The target is a reactive intermediate/imine deaminase from unclassified Syntrophobacteraceae.

Target sequence: MGLVSVQTQRAPAAVGPYSRAIQAGPWLFVSGQIGLQPGAADLVSADFSAQTRQVLANLGAILADSGYALTDVVAVDAFLMDLGRFAVFNEIYAAFFGDHRPARAAVEVKALPKGAQIEIKCVAYRA

Starting nanobody, numbered sequentially along its chain: QVQLQESGGGLVEAGGSLRLSCLGSGLDPSFFYMGWFRQAPGKEREFVASIILIGGPTNYADSVKGRFTISRDNAKNTVYLQMSSLKPEDTAVYYCAGGETVSKRVWGQGTQVTVSS

Computed backbone of the complex, before any changes:
Amino acid sequence: MGLVSVQTQRAPAAVGPYSRAIQAGPWLFVSGQIGLQPGAADLVSADFSAQTRQVLANLGAILADSGYALTDVVAVDAFLMDLGRFAVFNEIYAAFFGDHRPARAAVEVKALPKGAQIEIKCVAYRA
Amino acid sequence: QVQLQESGGGLVEAGGSLRLSCLGSGLDPSFFYMGWFRQAPGKEREFVASIILIGGPTNYADSVKGRFTISRDNAKNTVYLQMSSLKPEDTAVYYCAGGETVSKRVWGQGTQVTVSS
Repeated sequence: MGLVSVQTQRAPAAVGPYSRAIQAGPWLFVSGQIGLQPGAADLVSADFSAQTRQVLANLGAILADSGYALTDVVAVDAFLMDLGRFAVFNEIYAAFFGDHRPARAAVEVKALPKGAQIEIKCVAYRA
Repeated sequence: QVQLQESGGGLVEAGGSLRLSCLGSGLDPSFFYMGWFRQAPGKEREFVASIILIGGPTNYADSVKGRFTISRDNAKNTVYLQMSSLKPEDTAVYYCAGGETVSKRVWGQGTQVTVSS
């Protein structure tokens, strides 16, 4: 039983020496997403909320194409350039996950790729 | 400015099916999700299902999983709730809702669904 790299056209391709996601048995490890539209070279917008929506949409596409539901997400790491925007992040995040509440960390960072304002990584499990 | 209009409610026997529609007008790019909530007499309004307008991920309350399906028609700005295997406890006013965030939701006026035994 080997590791499986996930392919999808509905989320940005990997732009470096990493996989978009790796499935290891029941576990799916999804690489951190920033606010790029699929196939685009640049962030969807300079606006934090627009980037957050796009990041979550990218995660959702990878999960769906890997055969995982949003309710299978068990852990989320959020990296923000400015924790002063945490309340806005929470509101969009809650709209995305509905009633589901993954384990979560959120931290402020010094920089993100392409000058992004937010990056989100997640892990999913389905027995 | 943004308006959500439900249709398709009615009276149906237990075990039956209904399809609710929610037409959105005046939507802007920040509109992130659309979904359905319901409120039975004497109870708090509860989440039923939602769909994320970017990419289409869906969420369902545990009580409706496997029986209800949310979908959308991109060309018509319409979200559907296909309800199957209806039970008397599904009786409620069903509200369409959506927005950028959960605190800034736009609500429709609601459509009554009554499931008789």

All structures and binding effects described here come from computation rather than measurement.

If S30D+I54Y+T101K goes ahead, the starting nanobody, the first baseline, is predicted to remain by far the better binder. In that baseline, S30 grazes target R53, I54 rests on R53 and A57, and T101 lies against E91. The mutant has no reliable pose, so whether tyrosine's bulk or either new charge is responsible stays open.

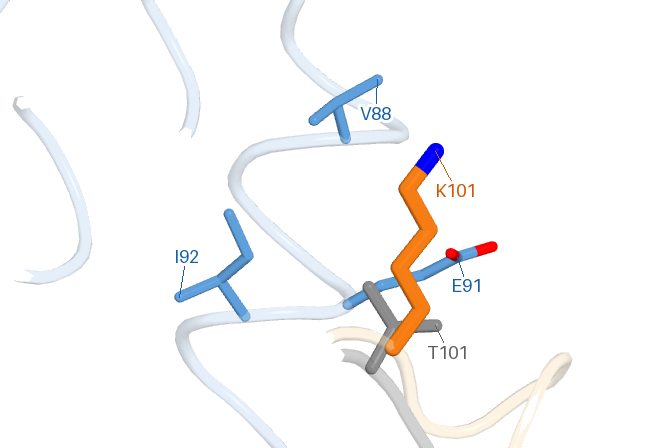
T101K beside target V88, E91 and I92, with the old side chain gray, the new one orange and target residues blue. In every panel, a dashed line is a polar contact in that particular model; the discussion ignores those that don't recur across predictions.

Under P57V+T101S, predicted binding is better, and the mutant becomes the baseline. In CDR2, V57 keeps proline's contacts with target G60 and L70; in CDR3, S101 touches I92 as well as E91. Hydrogen bonds appear from the binder's G55 backbone to target R10 and from binder K65 to target T71, while binder N59 switches its backbone partner from F96 to F97. The nanobody may be settling differently, though neither change can be credited alone.

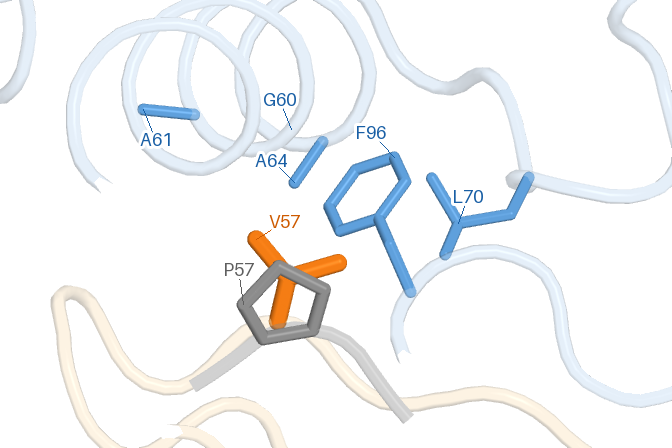
P57V with target G60, A61, A64, L70 and F96.

Relative to the baseline, G55I+V102A makes a much poorer predicted binder, with no dependable pose. Baseline G55 bonds to target R10 through its backbone, and V102 covers target E91, A94 and A95. Isoleucine could strain the CDR2 loop, while alanine would cover less of that helix.

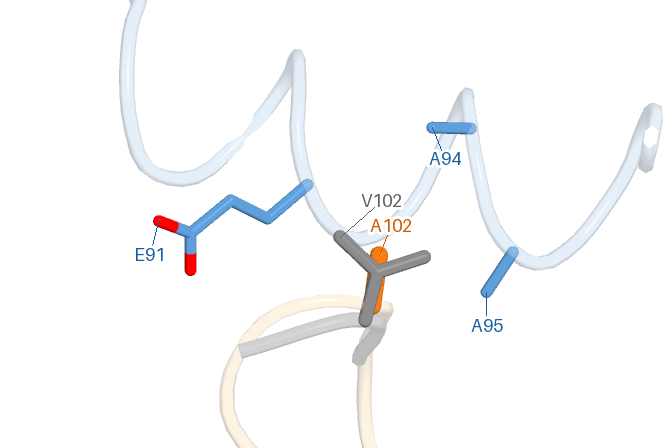
V102A with target E91, A94 and A95.

With I54V+V102Y installed, the nanobody is expected to be an inferior binder, so the baseline stays. The shorter V54 keeps target A57 but loses R53. Y102 retains the backbone hydrogen bond to target E91 and the contact with A94, but gives up packing on E91 and A95. Thinner packing at either site may explain the decline.

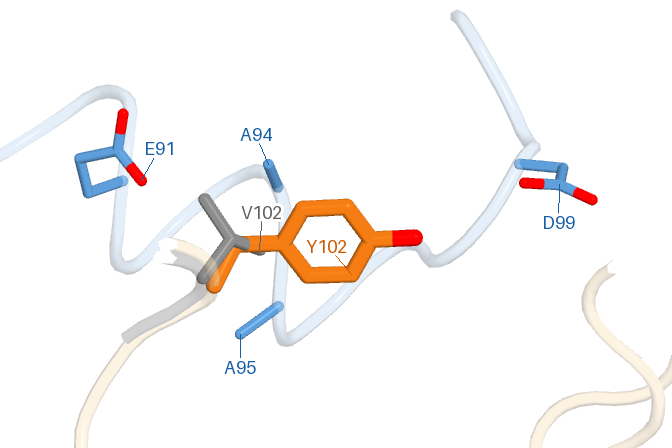
V102Y with target E91, A94, A95 and D99.

S30T+I52G likely makes the binder far looser than the baseline, by prediction, and leaves its placement uncertain. Threonine adds just a methyl group where serine skims target R53. Glycine removes the whole side chain resting on target F96, the more plausible cause.

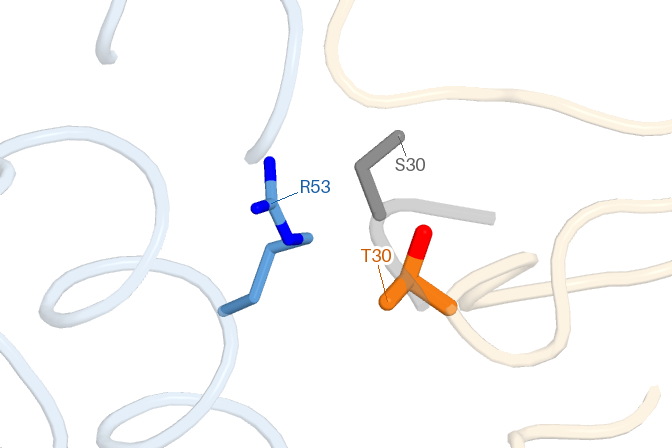
S30T near target R53, laid onto the earlier design's pose.

If I52W+G55W goes ahead, the baseline is computed to be the much stronger binder. No trustworthy pose emerges. Large indole rings probably crowd CDR2 where isoleucine meets target F96 and glycine's backbone approaches R10.

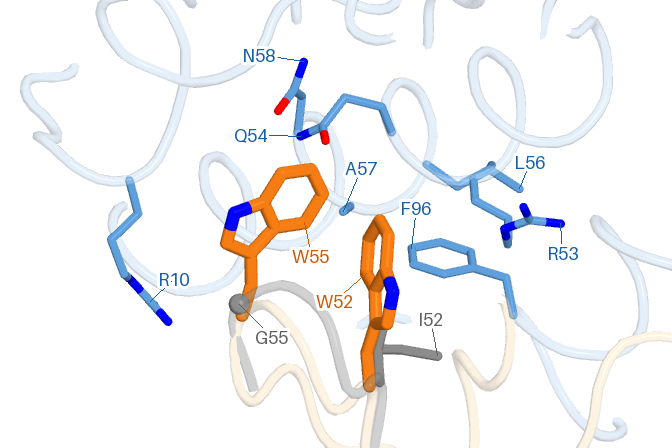
I52W+G55W laid onto the earlier pose, with target R10, R53, L56, A57 and F96.

Under S30T+G55L, modelled binding is far worse, and the complex is poorly defined. Binder position 30 has little contact to lose, which points tentatively to position 55. Glycine permits backbone angles that leucine disfavors, and the bond to target R10 may depend on them.

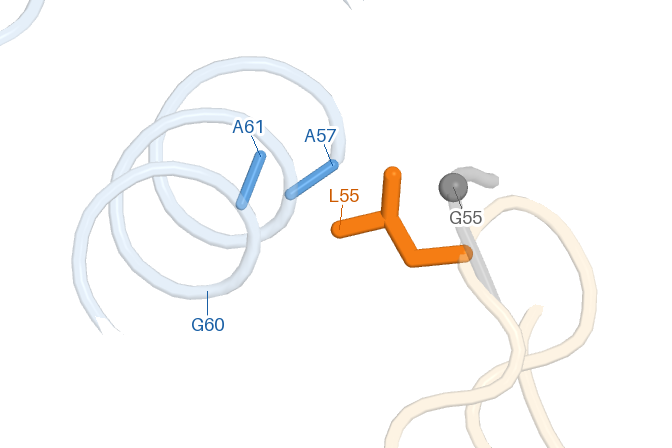
G55L with target A57, G60 and A61.

Relative to the baseline, F32L+T58I gives a far poorer predicted binder that cannot be placed with confidence. In CDR1, F32 fits among target R53, L56, I92 and F96, whereas binder T58 only brushes L70. Leucine is hydrophobic too, but may not fill the space of the flat ring.

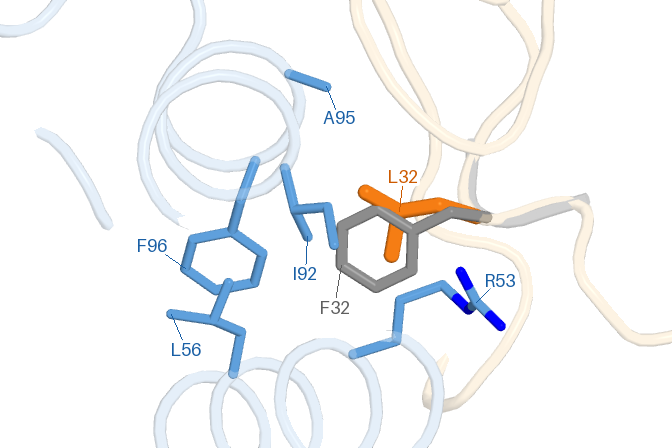
F32L with target R53, L56, I92, A95 and F96.

With D28T+S30D+N59V installed, the nanobody is predicted to be a superior binder, and it becomes the baseline. D30 turns a glancing contact with target R53 into packing and a salt bridge. V59 loses the hydrogen bond to the target's F97 backbone but stays against L70, and binder position 28 has no lasting contact either way. The charge pair is a plausible source of the gain, and aspartate here is evidently not enough to explain the first mutant's result.

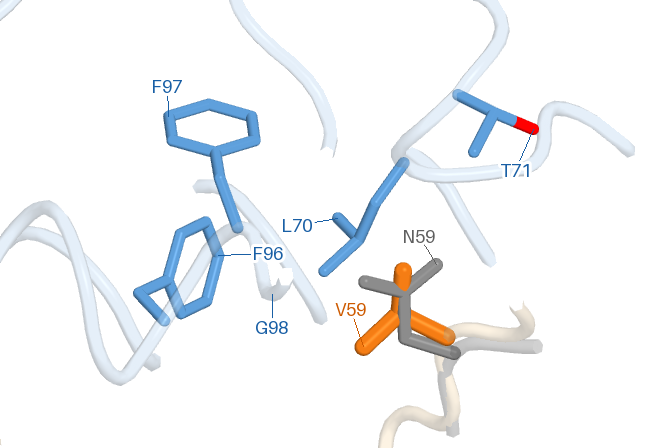
N59V with target L70, T71, F96, F97 and G98.

D30Y+V57K likely makes the binder much looser in the prediction, with no settled pose. Tyrosine cannot keep the salt bridge to target R53, and lysine brings a charge to the nonpolar patch at target G60 and L70. Either could be costly.

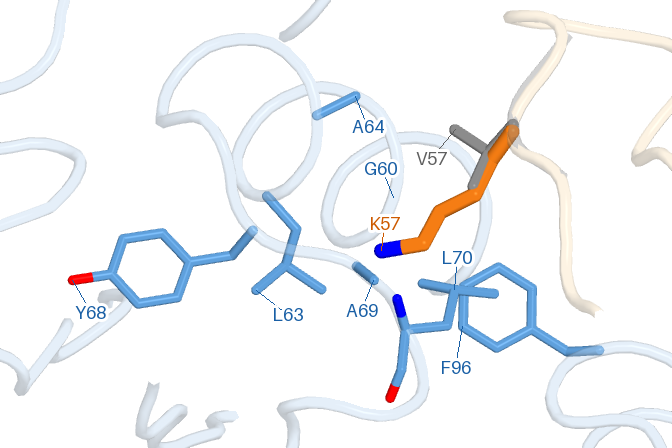
V57K laid onto the earlier pose, with target G60, L63, A64, L70 and F96.

If I52L+E100S goes ahead, the baseline is expected to stay far ahead as a binder. The mutant lacks a credible pose. Leucine branches differently from isoleucine and may fit target F96 less well. Binder E100 now has only marginal contact with target R53 and I92, though its charge could still matter. The contacts do not readily explain so large a drop.

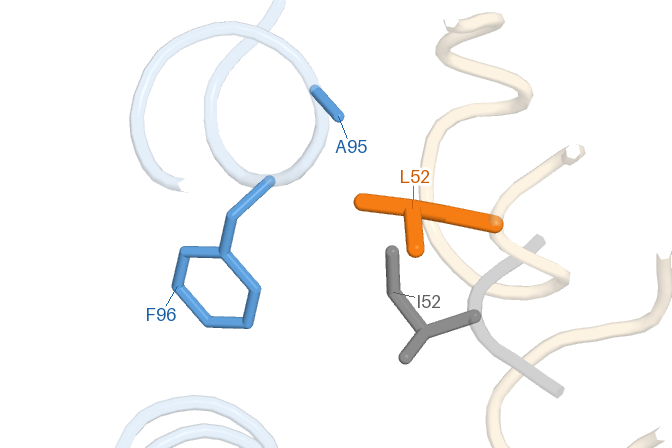
I52L with target A95 and F96.

Under F32L+I54Q+V102A, computed binding is much worse, and no firm pose is found. The changes shrink the binder's ring beside target F96, put a polar amide against R53 and A57, and trim the cover over A94 and A95. Nonpolar packing probably suffers in every CDR loop at once.

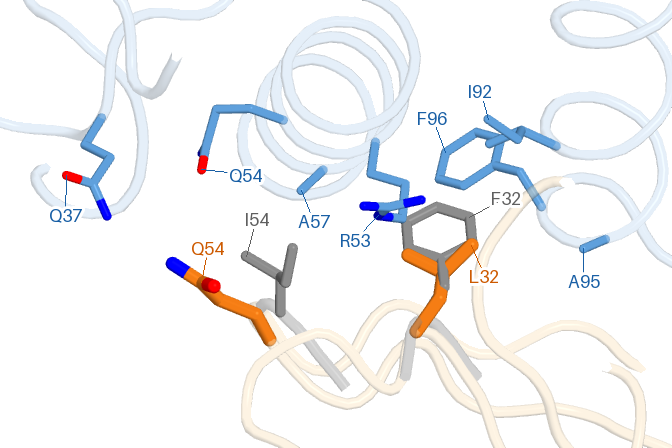
F32L+I54Q laid onto the earlier pose, with target R53, A57, I92, A95 and F96.

Relative to the baseline, G55Q+S101W makes a far weaker predicted binder, its position unresolved. A polar replacement for the glycine near target R10 fares no better than the hydrophobic ones, although each has a companion change. Tryptophan may also be too large where serine tucks against target E91 and I92.

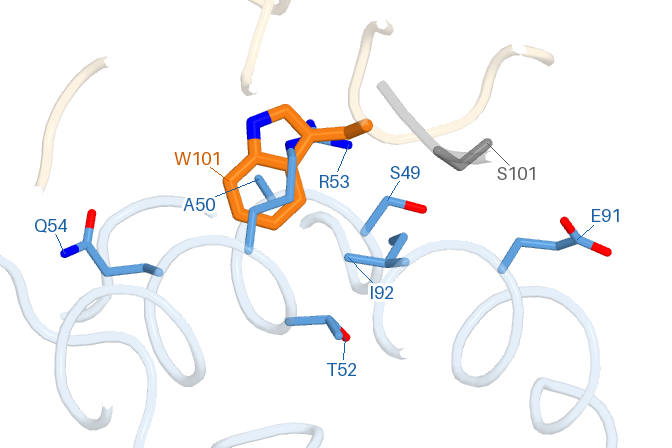
S101W laid onto the earlier pose, with target S49, A50, R53, E91 and I92.

With P29E+Y33F installed, the nanobody is modelled as a superior binder and takes over as the baseline. Neither residue at binder position 29 touches the target consistently, and F33 rests on target A95 as tyrosine does. Losing a hydroxyl may suit that nonpolar spot, but the contacts reveal no clear cause.

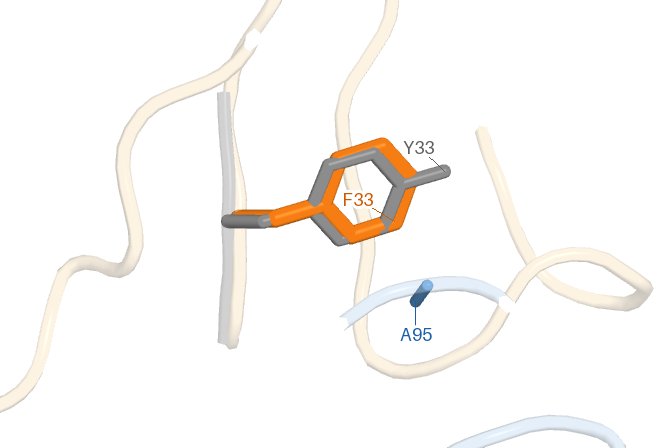
Y33F with target A95.

S101D+V102M likely makes the binder tighter, according to the prediction, and both changes carry forward. M102 keeps the backbone hydrogen bond to target E91 and the packing on A94 and A95, though it no longer packs against E91. D101 still touches target E91 and I92, placing like charges close together. Flexible methionine may fit the alanines well enough to offset that repulsion, but the contacts do not establish this.

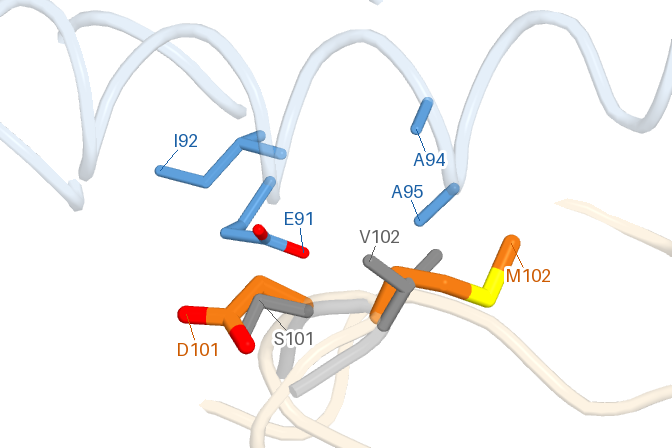
S101D+V102M with target E91, I92, A94 and A95.

If F32D+S103Y goes ahead, the baseline is predicted to be the better binder by a wide margin. The mutant has no convincing pose. Aspartate would put a charge among target L56, I92, A95 and F96, a penalty that nearby R53 may not repay. Tyrosine could also crowd the place where the binder's S103 backbone bonds to target E91.

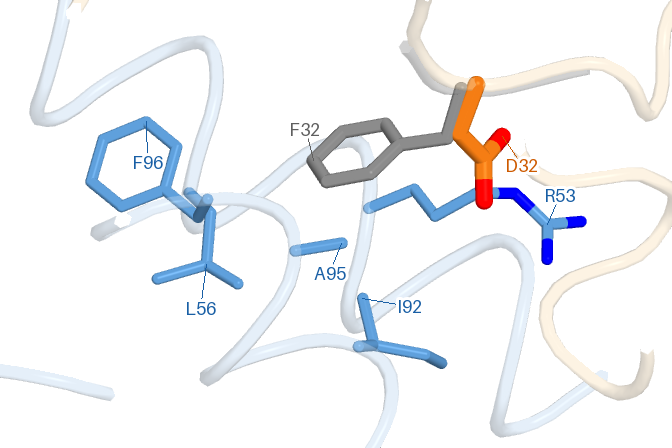
F32D laid onto the earlier pose, with target R53, L56, I92, A95 and F96.

Under I52Q+T58A, expected binding is far worse, with the docking left in doubt. Binder T58 hardly meets target L70, so suspicion falls on the polar glutamine facing F96. As with glycine, tryptophan and leucine at this position, a second change prevents a firm assignment.

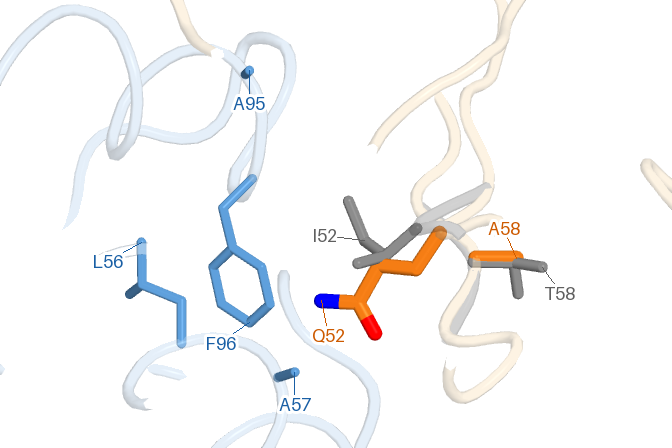
I52Q+T58A laid onto the earlier pose, with target L56, A57, A95 and F96.

Relative to the baseline, D30G+F32R makes a much poorer predicted binder, without a reliable pose. Glycine removes the acid paired with target R53, while arginine puts a positive charge beside that same residue and takes the aromatic ring from its hydrophobic seat. Both plausibly hurt, and the baseline stands.

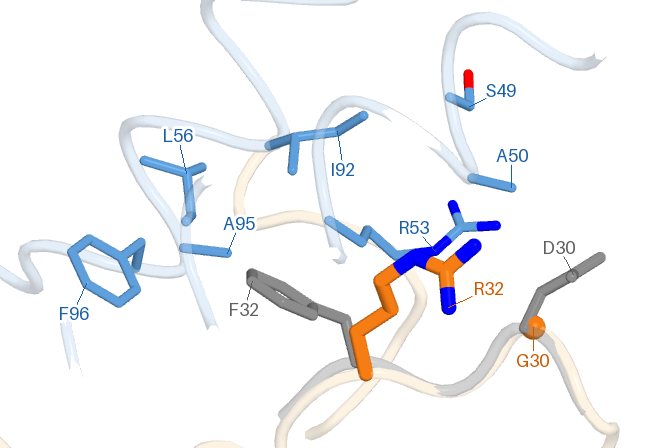
D30G+F32R laid onto the earlier pose, with target R53, L56, I92, A95 and F96.

The best design carries D28T+P29E+S30D+Y33F+P57V+N59V+T101D+V102M. It is predicted to bind far better than the starting nanobody, with a confidently modelled interface.

Final sequence: QVQLQESGGGLVEAGGSLRLSCLGSGLTEDFFFMGWFRQAPGKEREFVASIILIGGVTVYADSVKGRFTISRDNAKNTVYLQMSSLKPEDTAVYYCAGGEDMSKRVWGQGTQVTVSS

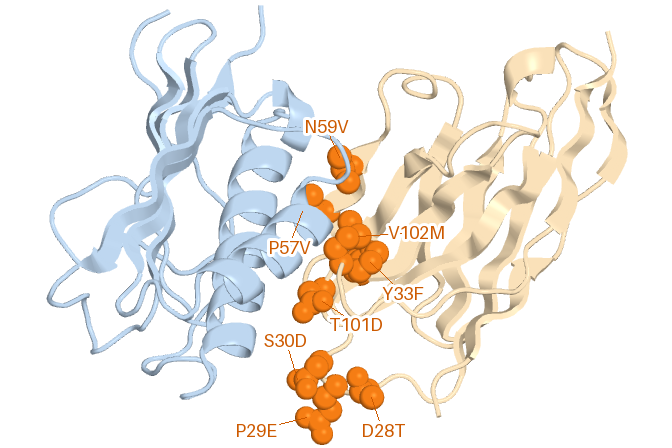
The whole final complex, with the target pale blue, the binder pale orange and side chains that differ from the start as orange spheres.

For this target, the predictions favor closely fitted nonpolar side chains against its helices. Binder F32 sits among target R53, L56, I92, A95 and F96, with binder I52 on F96 and I54 on R53 and A57. Binder valines 57 and 59 cover the area around target L70, F33 meets A95, and methionine or valine at 102 covers A94 and A95.

The favored polar contacts lie around this core: binder D30 pairs with target R53, the G55 backbone bonds to R10, and the backbone at 102 and 103 bonds to E91. From the binder's framework, K65 bonds to target T71 and F47 rests on G98 and D99. Binder position 101 accepts small polar residues, even aspartate.

The predictions argue against replacing binder F32, I52, I54 or G55, and against lysine at 57, long or bulky side chains at 101, alanine or tyrosine at 102, and tyrosine at 103. Because every mutant combines changes, these preferences are inferences about individual positions.